# Fitting a minibinder to a methionine-rich site on a DUF4359 protein

A methionine sits on a loop between two strands of our target, a DUF4359 domain-containing protein from Bacillaceae. Several more methionines lie nearby, along with leucines, a phenylalanine, a histidine and a few arginines. Much of the site is therefore greasy and flexible, with polar groups mixed in.

The target sequence, which may be one domain of the protein: MKKWIVSAAVMVALLSSMYMTKPTEDMYAEWLLEVMSERMGVNQPLENRMLKGLGKKMIKSHSEYRDYVFFSVHRTEFMGRDMRFVGVLGVFVPVLER

The starting design, a helical minibinder of 89 residues: SKKKKKLLKFIVQLIINWVVNEQPDMSPEELAEYFSDDVLKSIRKDAVMFIKLFKEEEPDVSDDDVQEVIDVVDDQLDKIKKEIEKLAQ

In silico complex, binder last:
């Protein structure tokens, strides 16, 4: 009796947290721009407001966004590259795609 | 305008170099297959889109400056193609 009530409460808390922390398309674009800037070894897109806006716009225009109830899926096709991520619990996780 | 043009050139060349450098474990033949004419056209299209969006945010950049940067992109992609072809022979 007590154990199933605790398990149900934990599950409800987890699902609620996943729903409330599900990343948005804007959060994805900003995150991907930051990752790309770090890999290129430059900070100019992040420090320059105009370049940050352009970078996010480029990512959004080349991305498909799917909103599921507890997570999101983001796919970006840019400069001949195809990248896919799952947005969950406020973070983005890469997905191998073949 | 000169300063903004130099920034635009720098960013575009940096993005293109990043795309090339993210292929570290390919043989010359694999690189030649990856950087097909279709992929190079896709890279050019995306670079030109960025240049045009930059012009929309910075009207001080002239149409002549935009074309100059597009020519830089075309030169860089041509150099990449030739270098890969040389290595694959």
């Amino acid at each position: 009796m007590k154990k199933w009530i605790v398990s149900a409460a934990v599950m409800v808390a987890l699902l609620s947290s996943m729903y409330m922390t599900k990343p948005t398309e804007d959060m994805y674009a900003e995150w991907l721009l930051e990752v790309m800037s770090e890999r290129m070894g430059v900070n100019q897109p992040l420090e320059n407001r105009m370049l940050k806006g352009l970078g996010k716009k480029m990512i959004k225009s080349h991305s498909e966004y799917r909103d599921y109830v507890f997570f999101s899926v983001h796919r970006t096709e840019f400069m001949g590259r195809d990248m896919r991520f799952v947005g969950v619990l406020g973070v983005f996780v890469p997905v191998l795609e073949r | 305008s000169k300063k903004k043009k130099k920034l635009l050139k720098f960013i575009v060349q940096l993005i293109i170099n990043w795309v090339v450098n993210e292929q570290p474990d390919m043989s010359p033949e694999e690189l030649a297959e990856y950087f097909s004419d279709d992929v190079l056209k896709s890279i050019r299209k995306d670079a030109v889109m960025f240049i045009k969006l930059f012009k929309e945010e910075e009207p001080d950049v002239s149409d002549d400056d935009v074309q100059e940067v597009i020519d830089v992109v075309d030169d860089q992609l041509d150099k990449i193609k030739k270098e890969i072809e040389k290595l694959a022979q």

Every structure and outcome here is a computational prediction, with nothing measured. Each mutant is compared with the parent sequence, meaning the best design so far, and all substitutions are in the binder.

## 1. E58I

The E58I mutant is predicted to bind more weakly. Binder E58 lies in a loop after helix 3 and rests against target M50. Isoleucine might seem a natural partner for methionine, but the mutant cannot be placed reliably on the target. A branched, nonpolar side chain may be a poor fit for this loop.

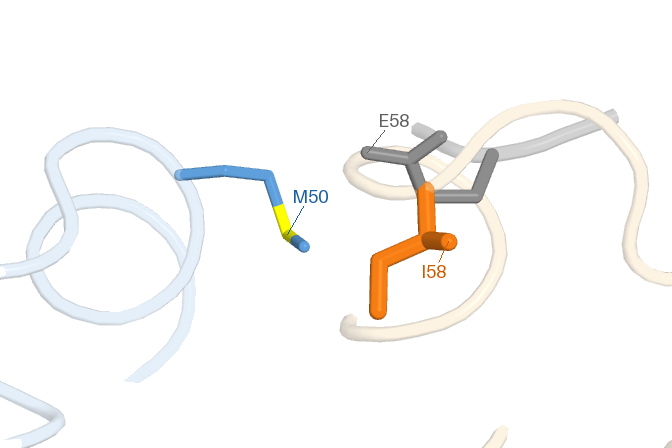
E58I laid onto the parent's pose near target M50, with the old side chain in gray, the new one in orange and target residues in blue. In every panel, a dashed line is a polar contact in that particular model; the text goes by what most predictions agree on, which may be fewer bonds.

## 2. L7V

L7V is predicted to destabilize the complex. In the parent, L7 on binder helix 1 leans on target L51, whereas the mutant's binding mode is uncertain. Valine is shorter and less comfortable in a helix, so either lost reach or a weakened helix could be responsible.

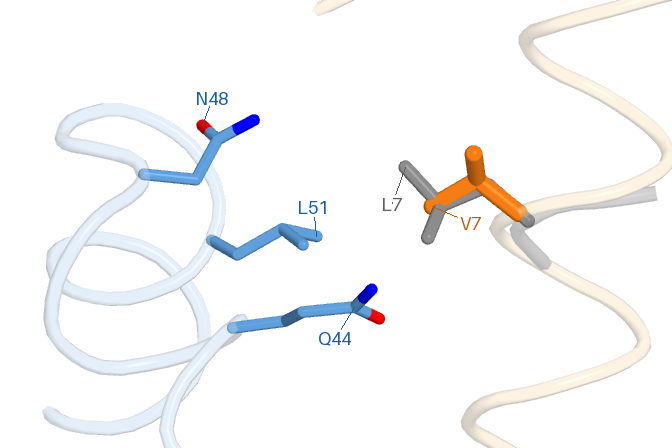
L7V with target Q44, N48 and L51.

## 3. W18V

With W18V, the modelled interface deteriorates. The tryptophan on binder helix 1 spreads across target M36, R39 and M40, offering a broad ring to their long side chains. Valine probably cannot cover that area, and no dependable complex emerges.

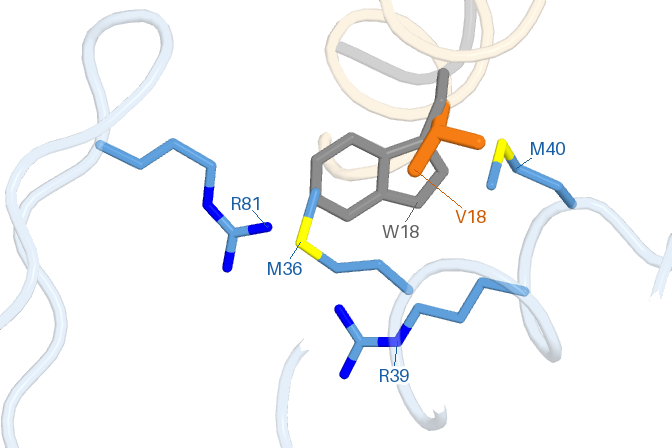
W18V with target M36, R39, M40 and R81.

## 4. D46Y

Weaker binding is predicted for D46Y. On binder helix 3, D46 hydrogen bonds to target H62 and the backbone of M79, while nestling against H62, F78 and M79. The mutant has no convincing docked position. Tyrosine is likely too long to reproduce the bonds of a compact carboxylate.

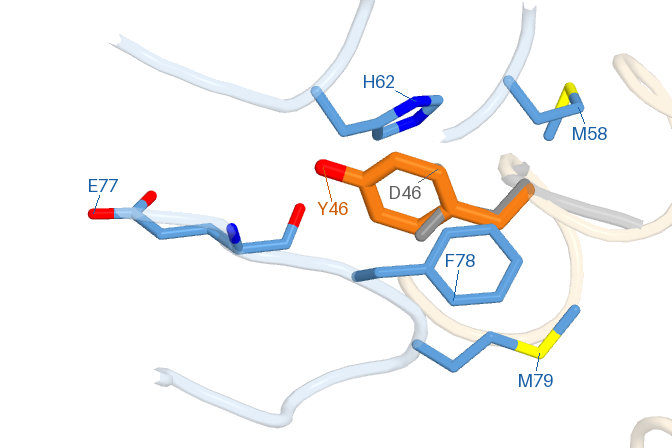
D46Y laid onto the parent's pose, with target H62, F78 and M79.

## 5. D46G/F50L

The double substitution D46G/F50L is predicted to destabilize the complex, and its placement is unresolved. Glycine removes the aspartate's hydrogen-bonding group and tends to loosen helices. One turn along binder helix 3, leucine replaces a ring that lies against target L54 and M58. Either change could account for the loss.

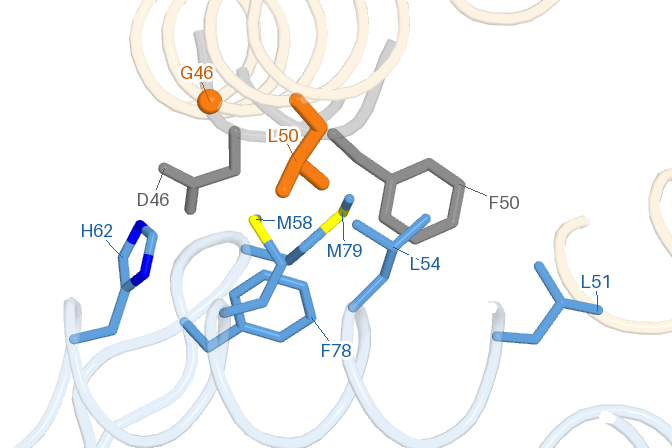
D46G/F50L laid onto the parent's pose, with target L54, M58, H62, F78 and M79.

## 6. I15L

The I15L mutant is predicted to bind more tightly. Isoleucine at this position on binder helix 1 touches target M79, and leucine keeps that contact while also reaching M40 and F78. Binder F10 gains a contact with target V42 too. The two side chains are isomers, which suggests that shape is what matters: branching farther from the backbone may suit this hydrophobic patch. I15L joins the parent sequence.

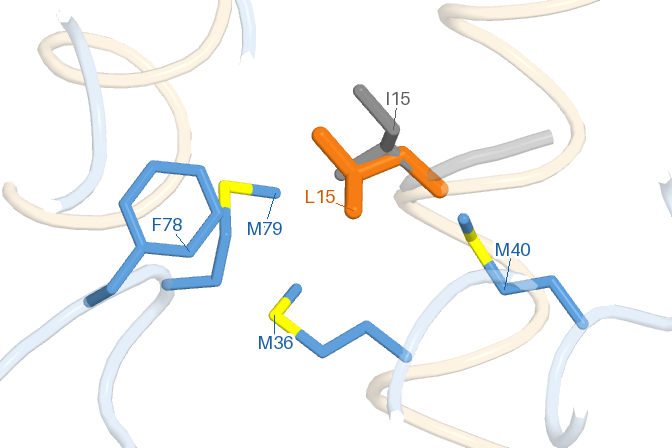
I15L with target M36, M40, F78 and M79.

## 7. L14P/F50Y

The modelled interface deteriorates sharply with L14P/F50Y. Binder L14 normally covers target M40 and V42, and binder F50 meets target L54 and M58, but this mutant yields no trustworthy arrangement. Proline may distort the middle of helix 1, while tyrosine brings a hydroxyl into greasy surroundings. Their effects cannot be separated here.

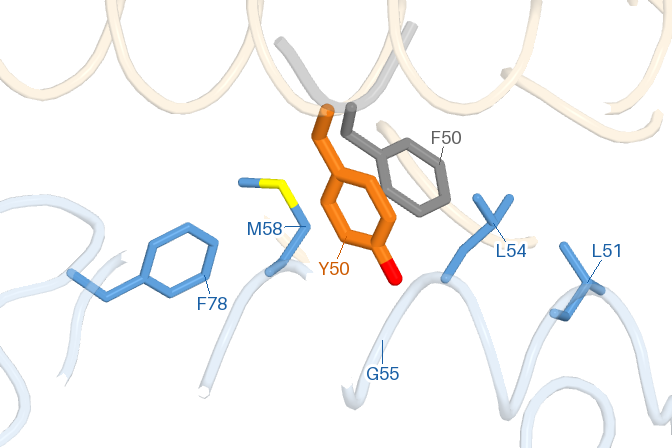
F50Y, from the double mutant, with target L51, L54 and M58.

## 8. V19P/M26W

V19P/M26W is predicted to bind much more tightly. Near the end of binder helix 1, P19 keeps the valine's contact with target M79 and adds R81. Binder position 26, in the following loop, makes no lasting contact as either methionine or tryptophan.

The surroundings shift as well. Binder W18 leaves target R39 and gains M79 and M83, while binder L14 loses target M40 and binder D46 loses its packing against target M79. Proline might reshape the helix end, or W26 might steady the binder's fold, but neither is tested alone. Both are carried forward.

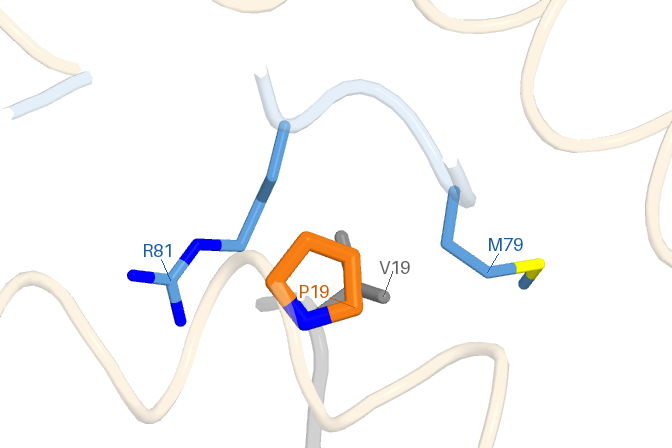
V19P, from the double mutant, with target M79 and R81.

## 9. A47L

A47L is predicted to weaken binding. The alanine on binder helix 3 only grazes target M79, whereas leucine makes proper contact with it. That added contact does not explain the result. Perhaps the larger side chain crowds a methionine that already has close neighbors.

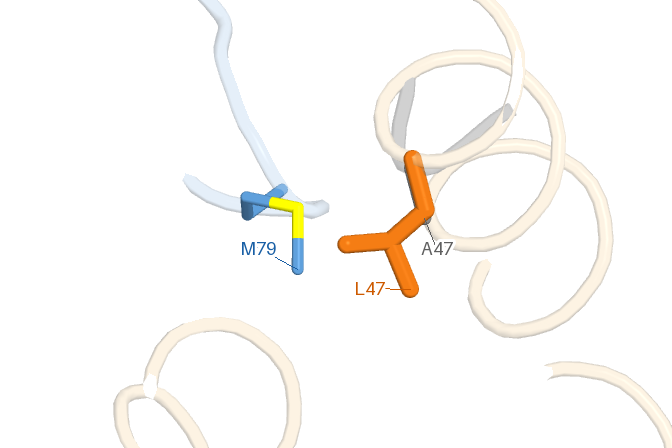
A47L with target M79.

## 10. F50Q

F50Q is predicted to destabilize the complex severely. The ring that binder F50 sets against target L54 and M58 gives way to a polar amide, and the model no longer settles on a credible complex. This isolated substitution suggests that the patch needs a large nonpolar partner, a reading consistent with the earlier leucine and tyrosine double mutants.

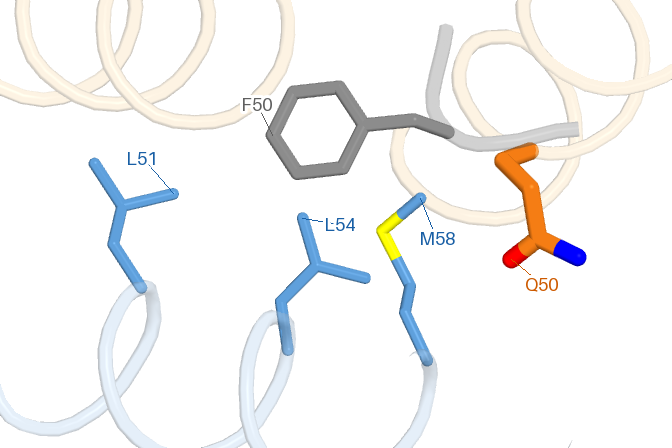
F50Q with target L51, L54 and M58.

## 11. Y34D

The modelled interface deteriorates with Y34D. From binder helix 2, tyrosine hydrogen bonds to the backbone of target G80. Aspartate, probably too short to bridge the gap, makes no persistent contact. The salt bridge between binder E22 and target R81 also disappears.

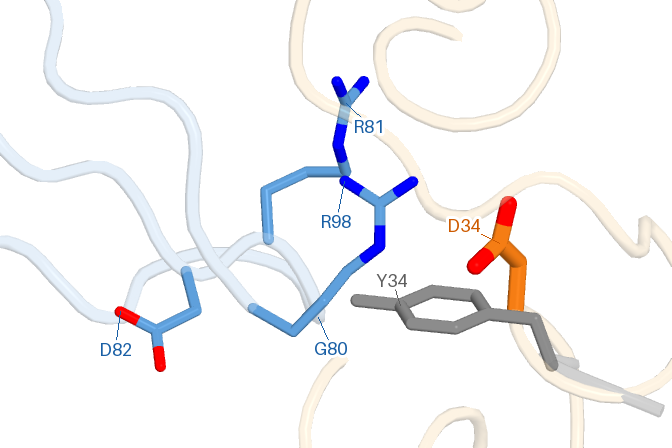
Y34D with target G80, R81, D82 and R98.

## 12. E57R

Much weaker binding is predicted for E57R. Both side chains reach from binder helix 3 to target M50 and L54, and arginine even adds a hydrogen bond to the M50 backbone. However, it also brings a positive charge close to target K57. Elsewhere, binder L53 gains target L54, and binder E22 loses its packing against target R81. Repulsion from the lysine plausibly outweighs the gains.

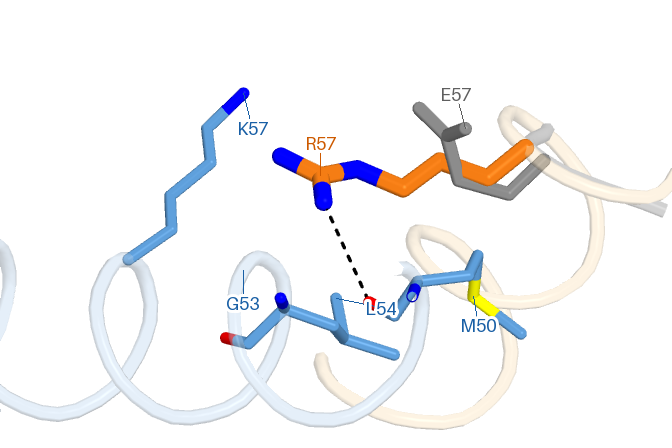
E57R with target M50, L54 and K57.

## 13. I16T/Y34A

I16T/Y34A is predicted to destabilize the complex greatly. Position 16 on binder helix 1 merely brushes target M79 before and after, while A34 loses the tyrosine's bond to the target G80 backbone. That loss echoes Y34D, though threonine could also be weakening the binder's helix or core.

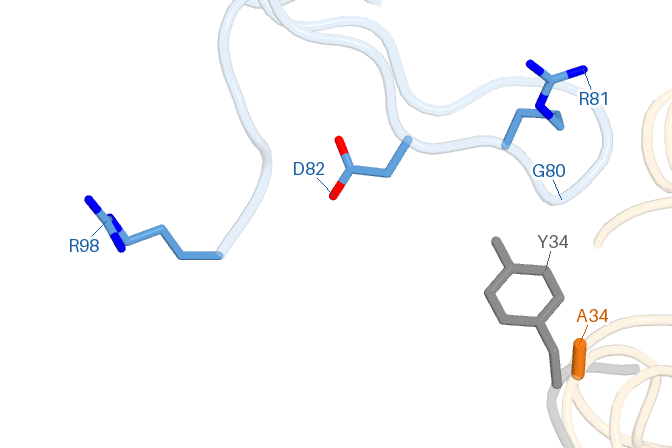
Y34A, from the double mutant, with target G80, R81, D82 and R98.

## 14. W18Y

The W18Y mutant is predicted to bind more weakly. Binder W18 now spans target M36, M40, M79, R81 and M83. Tyrosine keeps M36 and M40 and picks up R39, but gives up the rest. Binder P19 also loses target M79, and binder E22 loses its salt bridge and packing with target R81. Together with W18V, this suggests that the site needs the full breadth of tryptophan.

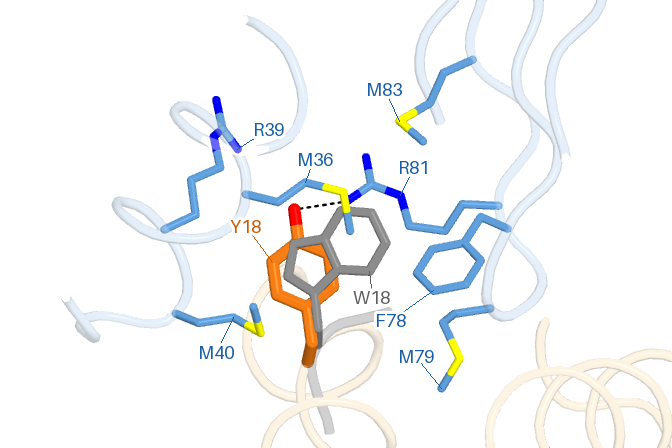
W18Y with target M36, R39, M40, M79, R81 and M83.

## 15. M49F

With M49F, the modelled interface deteriorates. Methionine on binder helix 3 lies against target M58 and H62. Phenylalanine keeps both and adds S61, while binder D46 regains its packing on target M79. The contacts offer no clear cause, although a rigid ring may fit less easily than a flexible chain.

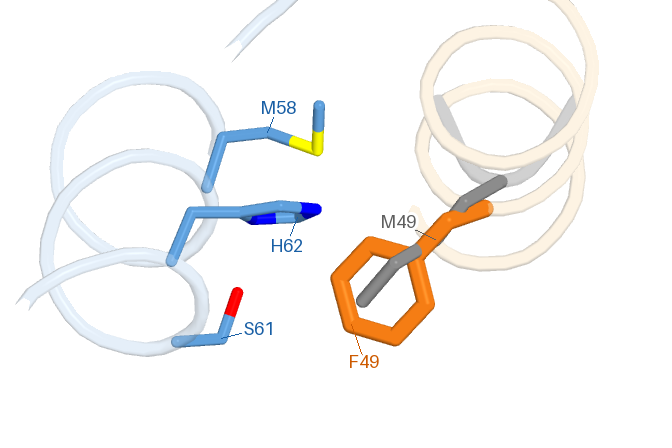
M49F with target M58, S61 and H62.

## 16. L14M/L15R

L14M/L15R is predicted to bind far more weakly. In the parent, binder L14 touches target V42 and binder L15 touches target F78, but the mutant's position on the target is unclear. Placing arginine's charge in a hydrophobic patch is the likelier problem, though methionine may contribute.

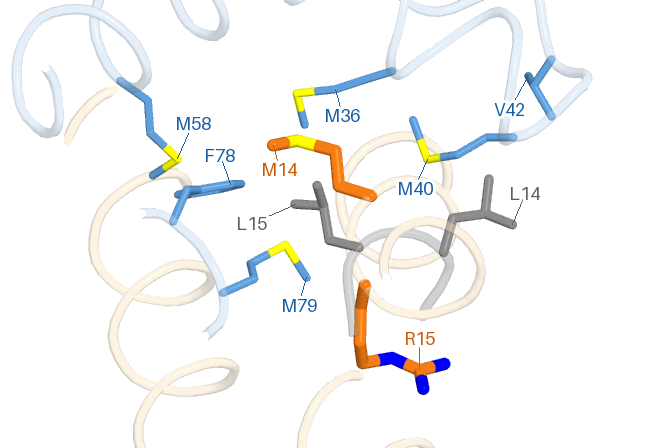
L14M/L15R with target M40, V42, F78 and M79.

## 17. L14K

L14K is predicted to stabilize the complex. Lysine keeps the leucine's contact with target V42, restores packing against M40 and hydrogen bonds to the M40 backbone. Its hydrocarbon stem can apparently serve as a nonpolar surface while its tip finds a polar partner.

Other contacts rearrange. Binder L7 moves from target L51 to L46 and E47, and binder F10 also reaches target E47. Binder F54 loses target L51, and binder E57 loses target M50. L14K becomes part of the parent sequence.

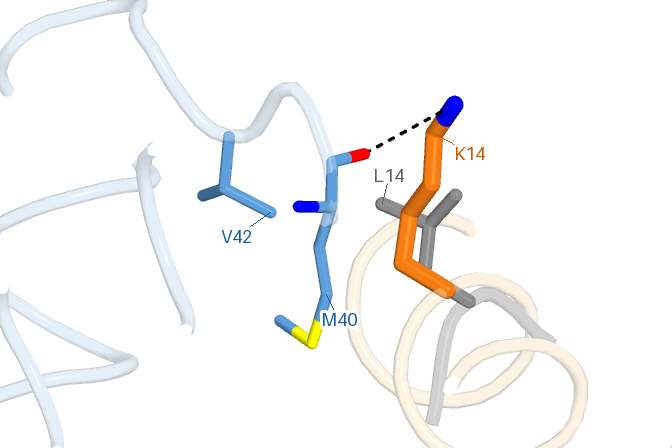
L14K with target M40 and V42.

## 18. M49E

M49E leaves predicted binding about the same. Glutamate still rests on target M58 and replaces methionine's packing against target H62 with a hydrogen bond. The trade appears even, suggesting that this position accepts flexible side chains of differing polarity. The parent keeps M49.

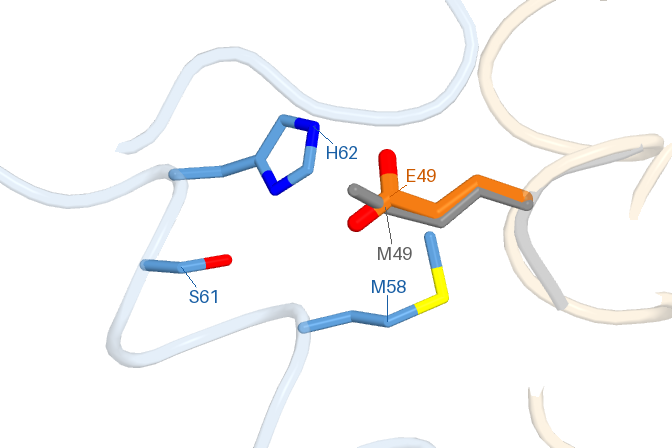
M49E with target M58, S61 and H62.

## 19. K14Y/E22T

The modelled interface deteriorates greatly with K14Y/E22T. Binder Y14 preserves the lysine's contacts with target M40 and V42, including the backbone hydrogen bond. At the end of binder helix 1, however, T22 replaces the glutamate's salt bridges to target R39 and R81 with packing on R39 and a hydrogen bond to R81.

Binder L7 returns from target L46 and E47 to L51, and binder F10 loses target E47. New contacts from binder Y34 to the target M79 backbone and from binder D46 to target H62 do not compensate. The missing charge is a plausible cause, but neither substitution is isolated.

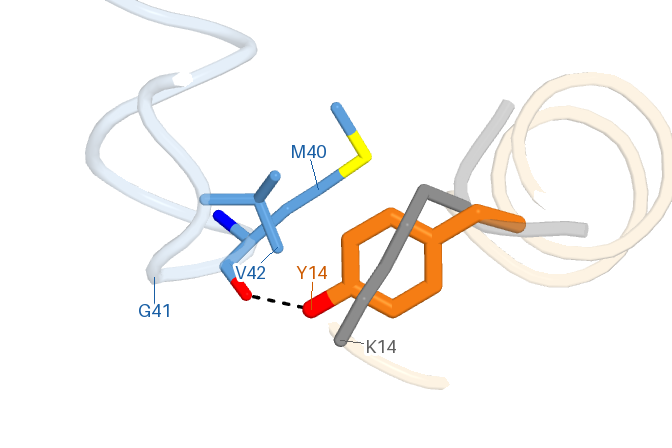
K14Y, from the double mutant, with target M40, G41 and V42.

## The best design

The best design comes from mutant 17 and carries L14K/I15L/V19P/M26W. It is predicted to bind much more tightly than the starting design, with a confidently modelled interface.

Its sequence: SKKKKKLLKFIVQKLINWPVNEQPDWSPEELAEYFSDDVLKSIRKDAVMFIKLFKEEEPDVSDDDVQEVIDVVDDQLDKIKKEIEKLAQ

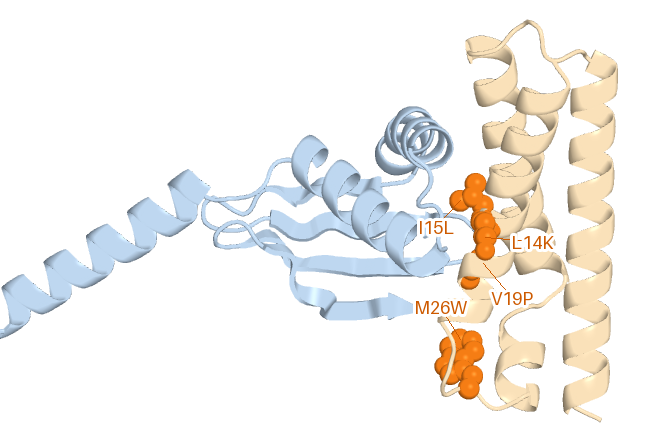
The final complex, with the target in pale blue, the binder in pale orange and the side chains that differ from the start as orange spheres.

## What this target wants from a binder

The predictions favor nonpolar coverage of the target's methionines and leucines. Binder helix 1 supplies tryptophan at 18, spanning target M36, M40, M79, R81 and M83, and leucine at 15, against target M40, L51 and M79. Leucine is preferred to valine at binder position 7, and the combination P19/W26 is favored as a pair. On helix 3, binder position 50 calls for phenylalanine against target L51, L54 and M58.

They also favor polar groups of suitable reach. Binder K14 bonds to the backbone of target M40, binder Y34 to that of target G80, and binder D46 to target H62 and the M79 backbone. Binder E22 pairs with target R39 and R81, although its contribution is never tested alone. Binder position 49 accepts methionine or glutamate.

The predictions argue against shrinking binder positions 7, 18 or 34, making 50 polar, adding bulk at 46, 47 or 49, or putting isoleucine at 58. Positive charge near target K57 is also disfavored. Extra contacts alone do not ensure tighter predicted binding: each side chain has to match the space and charge around it.